Interviewer: The target is the CIDE-N domain of human lipid transferase CIDEB: PQRPFRVCDHKRTIRKGLTAATRQELLAKALETLLLNGVLTLVLEEDGTAVDSEDFFQLLEDDTCLMVLQSGQSWSP

The starting design is an 86-residue minibinder: SRDLREIRRLQREVYRVLRDTGDLREALRILERAIPLMRGKMRRPGEAMARMIEAAMSAGPEEKRYEIRRLRYLARRLERMARRMQ

Predicted starting complex, target first:
Amino acid sequence: PQRPFRVCDHKRTIRKGLTAATRQELLAKALETLLLNGVLTLVLEEDGTAVDSEDFFQLLEDDTCLMVLQSGQSWSP
Amino acid sequence: SRDLREIRRLQREVYRVLRDTGDLREALRILERAIPLMRGKMRRPGEAMARMIEAAMSAGPEEKRYEIRRLRYLARRLERMARRMQ
């Protein structure tokens, strides 16, 4: 089932509400919606905790704030 | 409810142990007291947290640190759920 998330870029200048059933789907939508390219990594916006497996993605609560990182970008507070 | 308050207390303690010491055995001992009280939406993440702790106990130091961050998130999520359900 599709669940809602809030997704931002590494500088937190663009924020979008996206729904997804899987981590892979979320990243595909983020790539398109945030006009990004390349391989993305997914982290919690709050503290940079990696969301790099479907198992952990499925344990996130609805409306969790996530950040997507392009190659060479890192999470910062 | 008394159970929800106890879950909140126990999950806060799990979070502190993970944050302050990273002692997975102690975190699991405390979590095992909370899991029988968990109902509904708390069950899946509660049981997943126990499995993740058990798996992390045999992991190398880097993987352990990585898993502790995820476990801290889950401890906080379960505390929030218990608070909201009161």

Where do they meet?

Designer: Mostly along the binder's fourth helix. It covers a hydrophobic patch formed by the target's Leu44, Phe56, Leu59 and Leu60, bordered by loops carrying the acidic Asp47, Asp52 and Glu61. All structures and binding effects here are predicted by computation, not measured.

Interviewer: What does Tyr73Arg do in the binder's fourth helix?

Designer: It underperforms badly in silico against the parent, meaning the best design so far. Tyr73 lies against the target's Leu44, Phe56 and Leu60 and hydrogen-bonds to the Glu61 backbone. With arginine, the binder cannot be placed reliably, plausibly because a charged group replaces a ring on a hydrophobic surface.

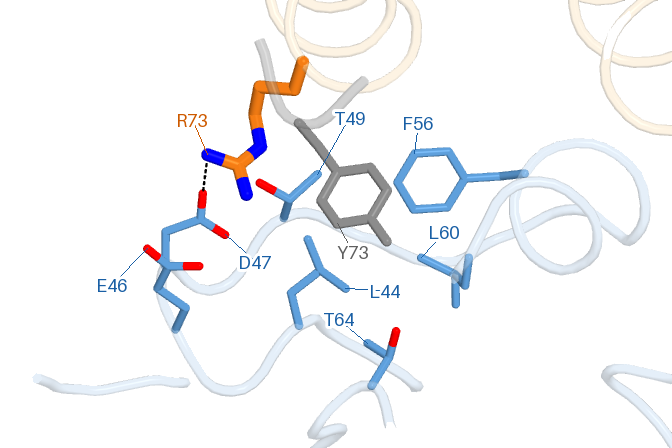
Tyr73Arg, with the old side chain gray, the new one orange and target residues, including Leu44, Phe56 and Leu60, blue. Dashes in these pictures mark polar contacts in a single prediction; the discussion ignores those that don't recur across predictions.

Interviewer: And Arg70Val + Tyr73Ala + Arg77Tyr, along the same helix?

Designer: That mutant is computed to be about neutral, so the parent stays. Val70 gives up the salt bridge to target Asp52 and touches Ser53, while Ala73 keeps only target Phe56. The binder shifts, losing its Arg69 contacts, and its Lys41 pairs with target Glu61. Tyr77 now meets the target's Phe56, Leu60 and Glu61 backbone, so it may be standing in for the missing ring.

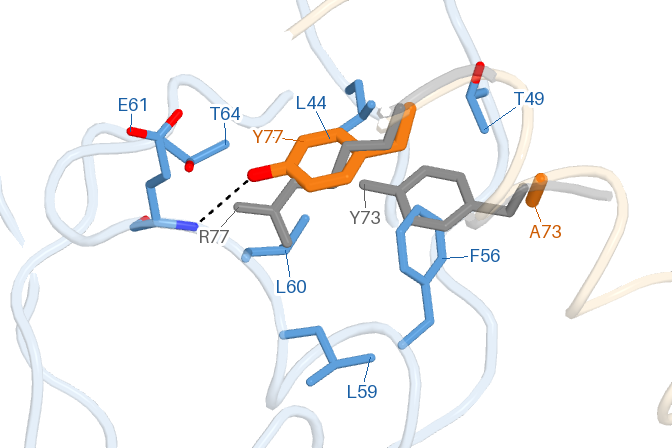
Tyr73Ala and Arg77Tyr near target Phe56, Leu60 and Glu61, with the old binder laid onto the new pose.

Interviewer: How does Tyr66Lys fare?

Designer: It outperforms the parent in silico and replaces it. Early in helix 4, Tyr66 rests on the target's Ala50 and Asp52 and hydrogen-bonds to the latter. Lysine only grazes Asp52, while binder Arg70 gains a hydrogen bond to the Ala50 backbone. A flexible polar chain may suit this loop better than a bulky ring, despite making less contact.

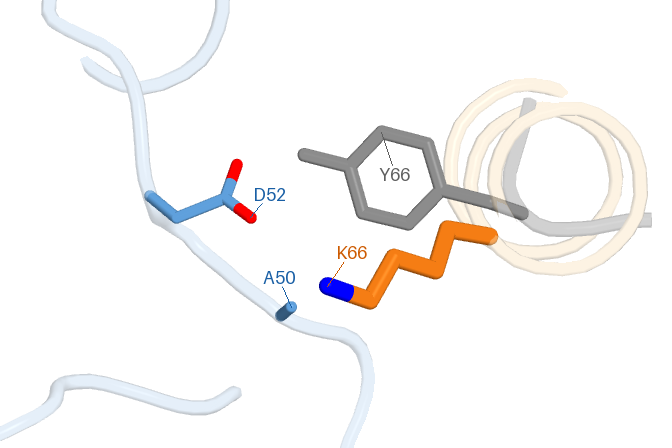
Tyr66Lys beside target Ala50 and Asp52.

Interviewer: What about Arg8Glu + Lys66Arg + Arg70Lys?

Designer: The combination is computed to be slightly favorable and becomes the parent. Position 8, in helix 1, has no lasting target contact, and Arg66 skims target Asp52 as lysine does. Lys70 keeps the salt bridge to Asp52 and the packing against target Phe56, but lacks arginine's contacts with Thr49 and Ala50. The contacts don't explain the gain, and no single mutation can be credited.

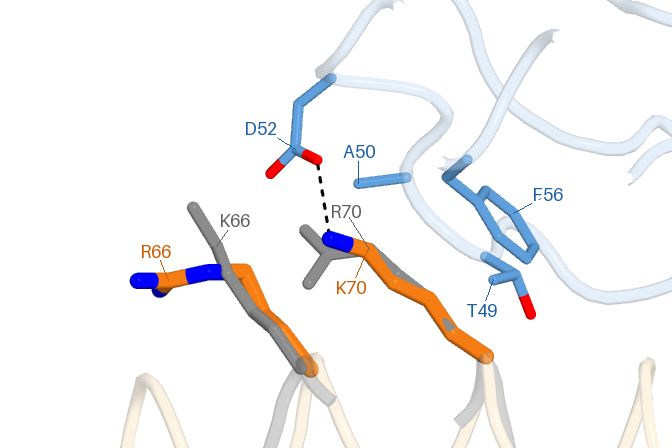
Arg70Lys and Lys66Arg with target Thr49, Ala50, Asp52 and Phe56.

Interviewer: What happens with Leu74Tyr?

Designer: It is computed to be strongly unfavorable, so leucine stays. From helix 4, Leu74 sits against both Phe56 and Leu59 in the target's helix, whereas tyrosine touches only Leu59. Binder Met52 also replaces Ala48 against that leucine, and binder Arg69 gains a hydrogen bond to target Thr49. The larger, more polar side chain probably disturbs a close hydrophobic fit.

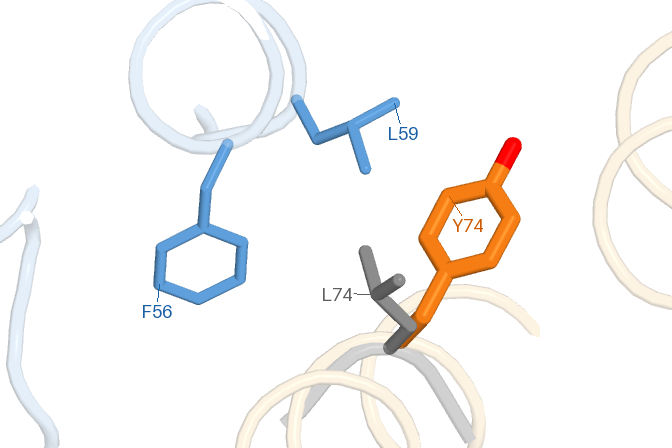
Leu74Tyr next to target Phe56 and Leu59.

Interviewer: And Pro36Arg, in helix 2?

Designer: It comes out level with the parent in silico and is not kept. Neither residue has a steady hold on the target. A hydrogen bond appears between binder Tyr73 and target Thr64, without evident benefit.

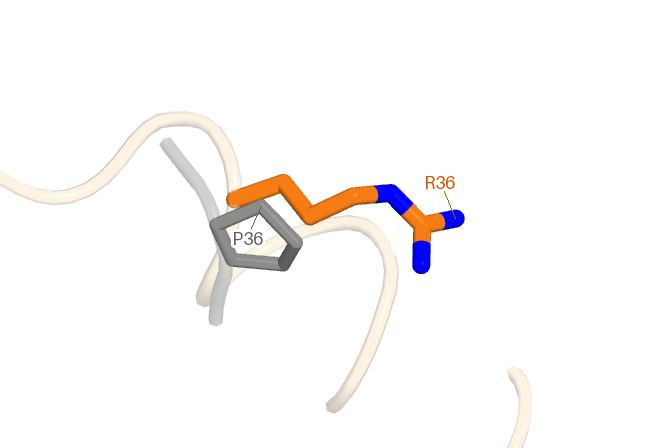
Pro36Arg, with no target residue near enough to draw.

Interviewer: Back in helix 4, what does Arg72Tyr do?

Designer: The computed outcome is essentially unchanged, and so the parent stands. Arginine just brushes target Asp47, and tyrosine finds no lasting partner. This position seems peripheral, with little to lose and nothing for the ring to cover.

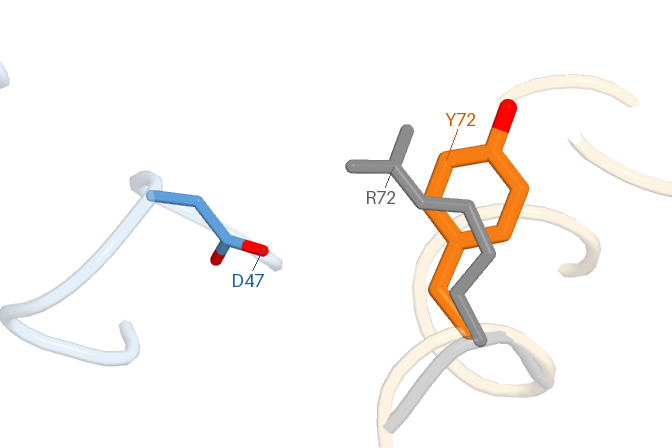
Arg72Tyr with target Asp47.

Interviewer: How about Arg2Glu + Arg25Glu + Lys70Glu?

Designer: This mutant underperforms by a wide margin in silico and is dropped. Positions 2 and 25, in helices 1 and 2, make no steady target contact. Glu70 still touches target Phe56, but puts a negative charge beside Asp52 where lysine forms a salt bridge. Binder Arg66 pairs with Asp52 instead, and Leu74 loses target Phe56. Repulsion at position 70 is the likeliest cause, though all three mutations make the binder more negative against an acidic site.

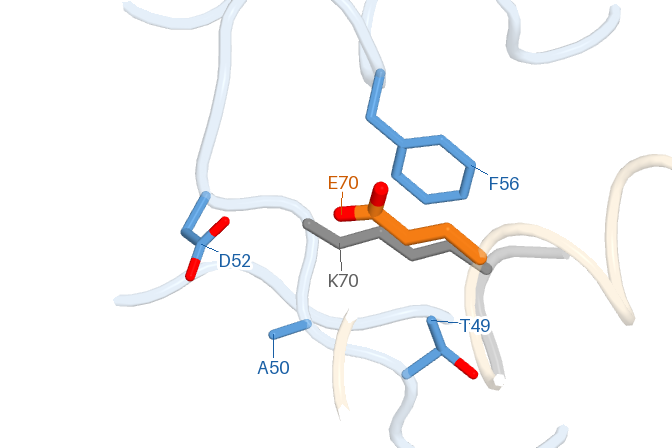
Lys70Glu among target Thr49, Ala50, Asp52 and Phe56.

Interviewer: What comes of Pro45Ile, in helix 3?

Designer: It is computed to be favorable, and the mutant becomes the parent. Both proline and isoleucine make only glancing contact with target Leu59, so the contacts offer no explanation. Proline lacks a backbone amide hydrogen, and replacing it might steady the helix, but that is an inference.

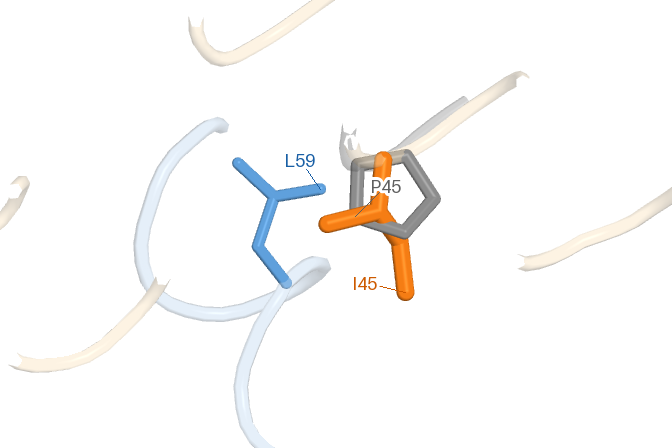
Pro45Ile near target Leu59.

Interviewer: And Thr21Asp + Gly22Asp + Arg66Tyr?

Designer: Together they underperform in silico and are set aside. Positions 21 and 22, at the end of helix 1 and in the following loop, do not engage the target before or after. Tyr66 loses arginine's light touch on target Ala50 and Asp52. Binder Arg76 gains salt bridges to target Glu46 and Asp47, which shows that new contacts need not mean a better prediction.

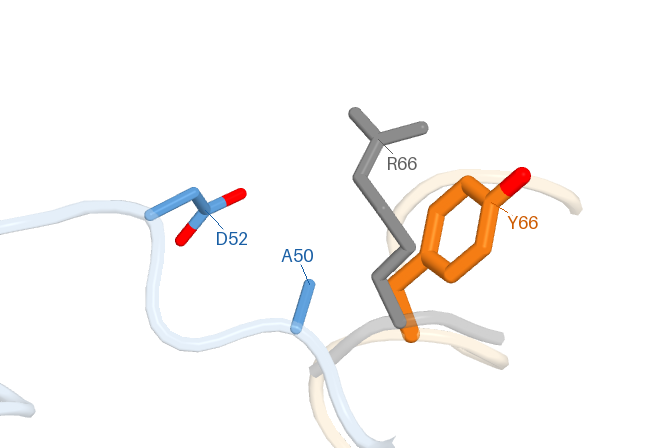
Arg66Tyr in the triple mutant, with target Ala50 and Asp52.

Interviewer: What does Arg66Tyr do alone?

Designer: It too is computed to be unfavorable, so Arg66 remains. The faint contacts with target Ala50 and Asp52 again disappear, and although binder Glu67 no longer sits near the like-charged Asp52, that does not compensate. Tyrosine could therefore account for the previous result without the aspartates. This also agrees with Tyr66Lys: the ring fares worse here whether or not it touches the target.

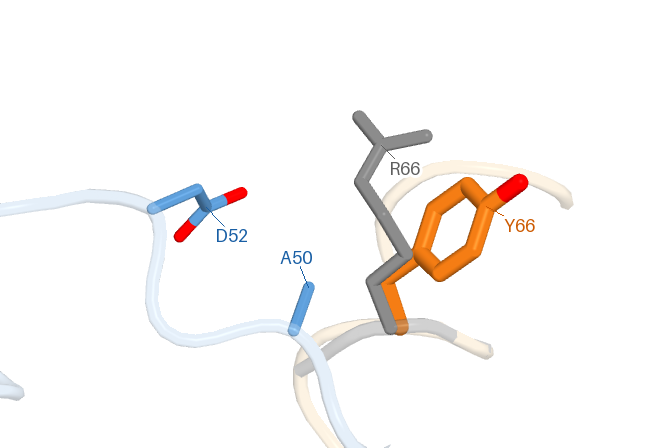
Arg66Tyr alone, with target Ala50 and Asp52.

Interviewer: What about Tyr73Phe + Arg77Leu + Arg80Asn?

Designer: The mutant underperforms the parent in silico and is not carried forward. Phe73 still covers the target's Leu44, Phe56 and Leu60, but has no hydroxyl for the Glu61 backbone. Leu77 stays against Glu61 while losing the hydrogen bond to the target's Leu59 backbone, and Asn80 gives up the salt bridge to Glu61. Since the packing survives, these polar links from helix 4 probably matter, though their separate shares are unknown.

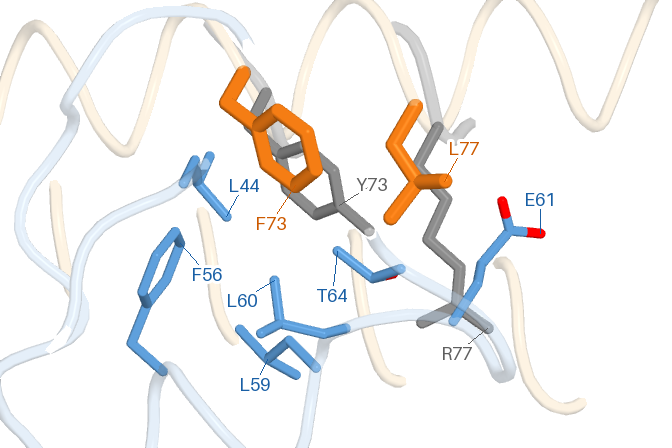
Tyr73Phe and Arg77Leu with target residues including Phe56, Leu59, Leu60 and Glu61.

Interviewer: How does Lys70Trp + Leu74Tyr + Arg84Lys compare?

Designer: It is computed to be highly unfavorable, and the parent stays. In the parent, Lys70 meets target Asp52 and Phe56, Leu74 meets Phe56 and Leu59, and Arg84 pairs with Glu61. The mutant has no dependable predicted arrangement, so its contacts cannot be read. Leu74Tyr is a suspect, given its result alone, and tryptophan cannot form lysine's salt bridge.

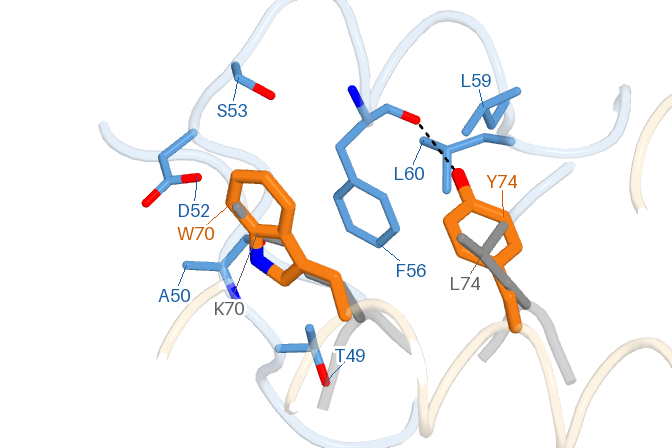
Lys70Trp and Leu74Tyr with target residues including Asp52, Phe56 and Leu59.

Interviewer: And Arg69Leu?

Designer: It makes no real difference in silico, and arginine is retained. Leucine still leans on target Thr49 from helix 4, but cannot hydrogen-bond to the Asp47 backbone. The salt bridge from binder Arg84 to target Glu61 also goes, suggesting that both links are dispensable.

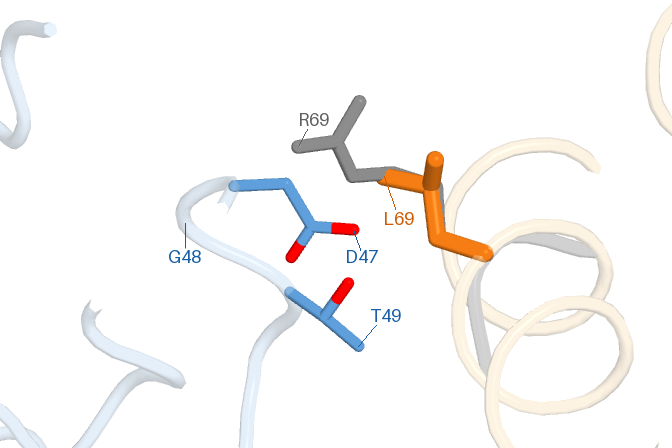
Arg69Leu beside target Asp47, Gly48 and Thr49.

Interviewer: What does Arg66Glu do?

Designer: It roughly matches the parent in silico and is not adopted. Glutamate still grazes target Ala50 but no longer Asp52. Elsewhere, binder Arg76 and Arg77 gain salt bridges to target Glu46 and Glu61, while binder Arg69 loses its hydrogen bond and Arg84 its salt bridge. These changes may offset each other, but position 66 apparently needs no positive charge.

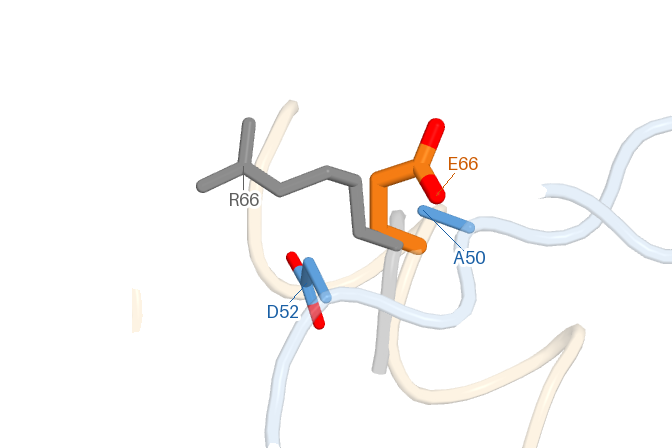
Arg66Glu with target Ala50 and Asp52.

Interviewer: Which design is best overall?

Designer: The one carrying Arg8Glu + Pro45Ile + Tyr66Arg + Arg70Lys, which far outperforms the start in silico and has a confidently predicted interface: SRDLREIERLQREVYRVLRDTGDLREALRILERAIPLMRGKMRRIGEAMARMIEAAMSAGPEEKRREIRKLRYLARRLERMARRMQ

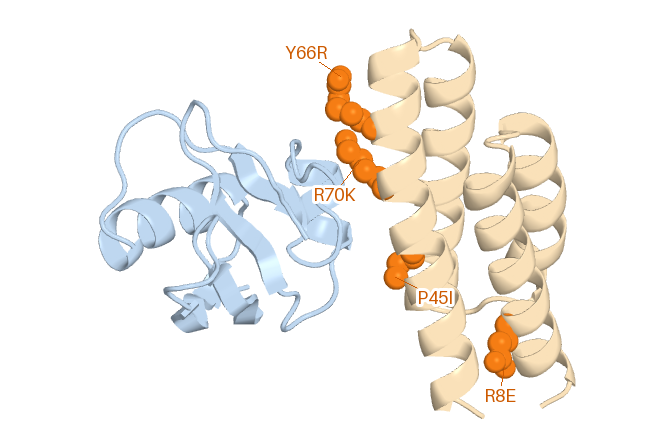
The final complex, with the target pale blue, the binder pale orange and side chains that differ from the start as orange spheres.

Interviewer: So what does this target want from a binder?

Designer: The predictions favor a helix with a hydrophobic center and positively charged flanks. At the center, binder Tyr73 covers the target's Leu44, Phe56 and Leu60 and bonds to the Glu61 backbone, a role that tyrosine at 77 may partly fill in a shifted pose. Binder Leu74 fits against target Phe56 and Leu59, with binder Ala48 also touching Leu59. On the flanks, lysine or arginine at 70 pairs with target Asp52, while binder Arg77 and Arg80 engage the target's Leu59 backbone and Glu61.

At the binder's edges, the predictions prefer isoleucine to proline at 45 and a flexible charged residue of either sign at 66, and they tolerate the substitutions at 36, 69 and 72. They argue against arginine at 73 and tyrosine at 66 or 74. On the evidence of combined mutations only, they also disfavor glutamate or tryptophan at 70, and removing the polar links at 73, 77 and 80 together.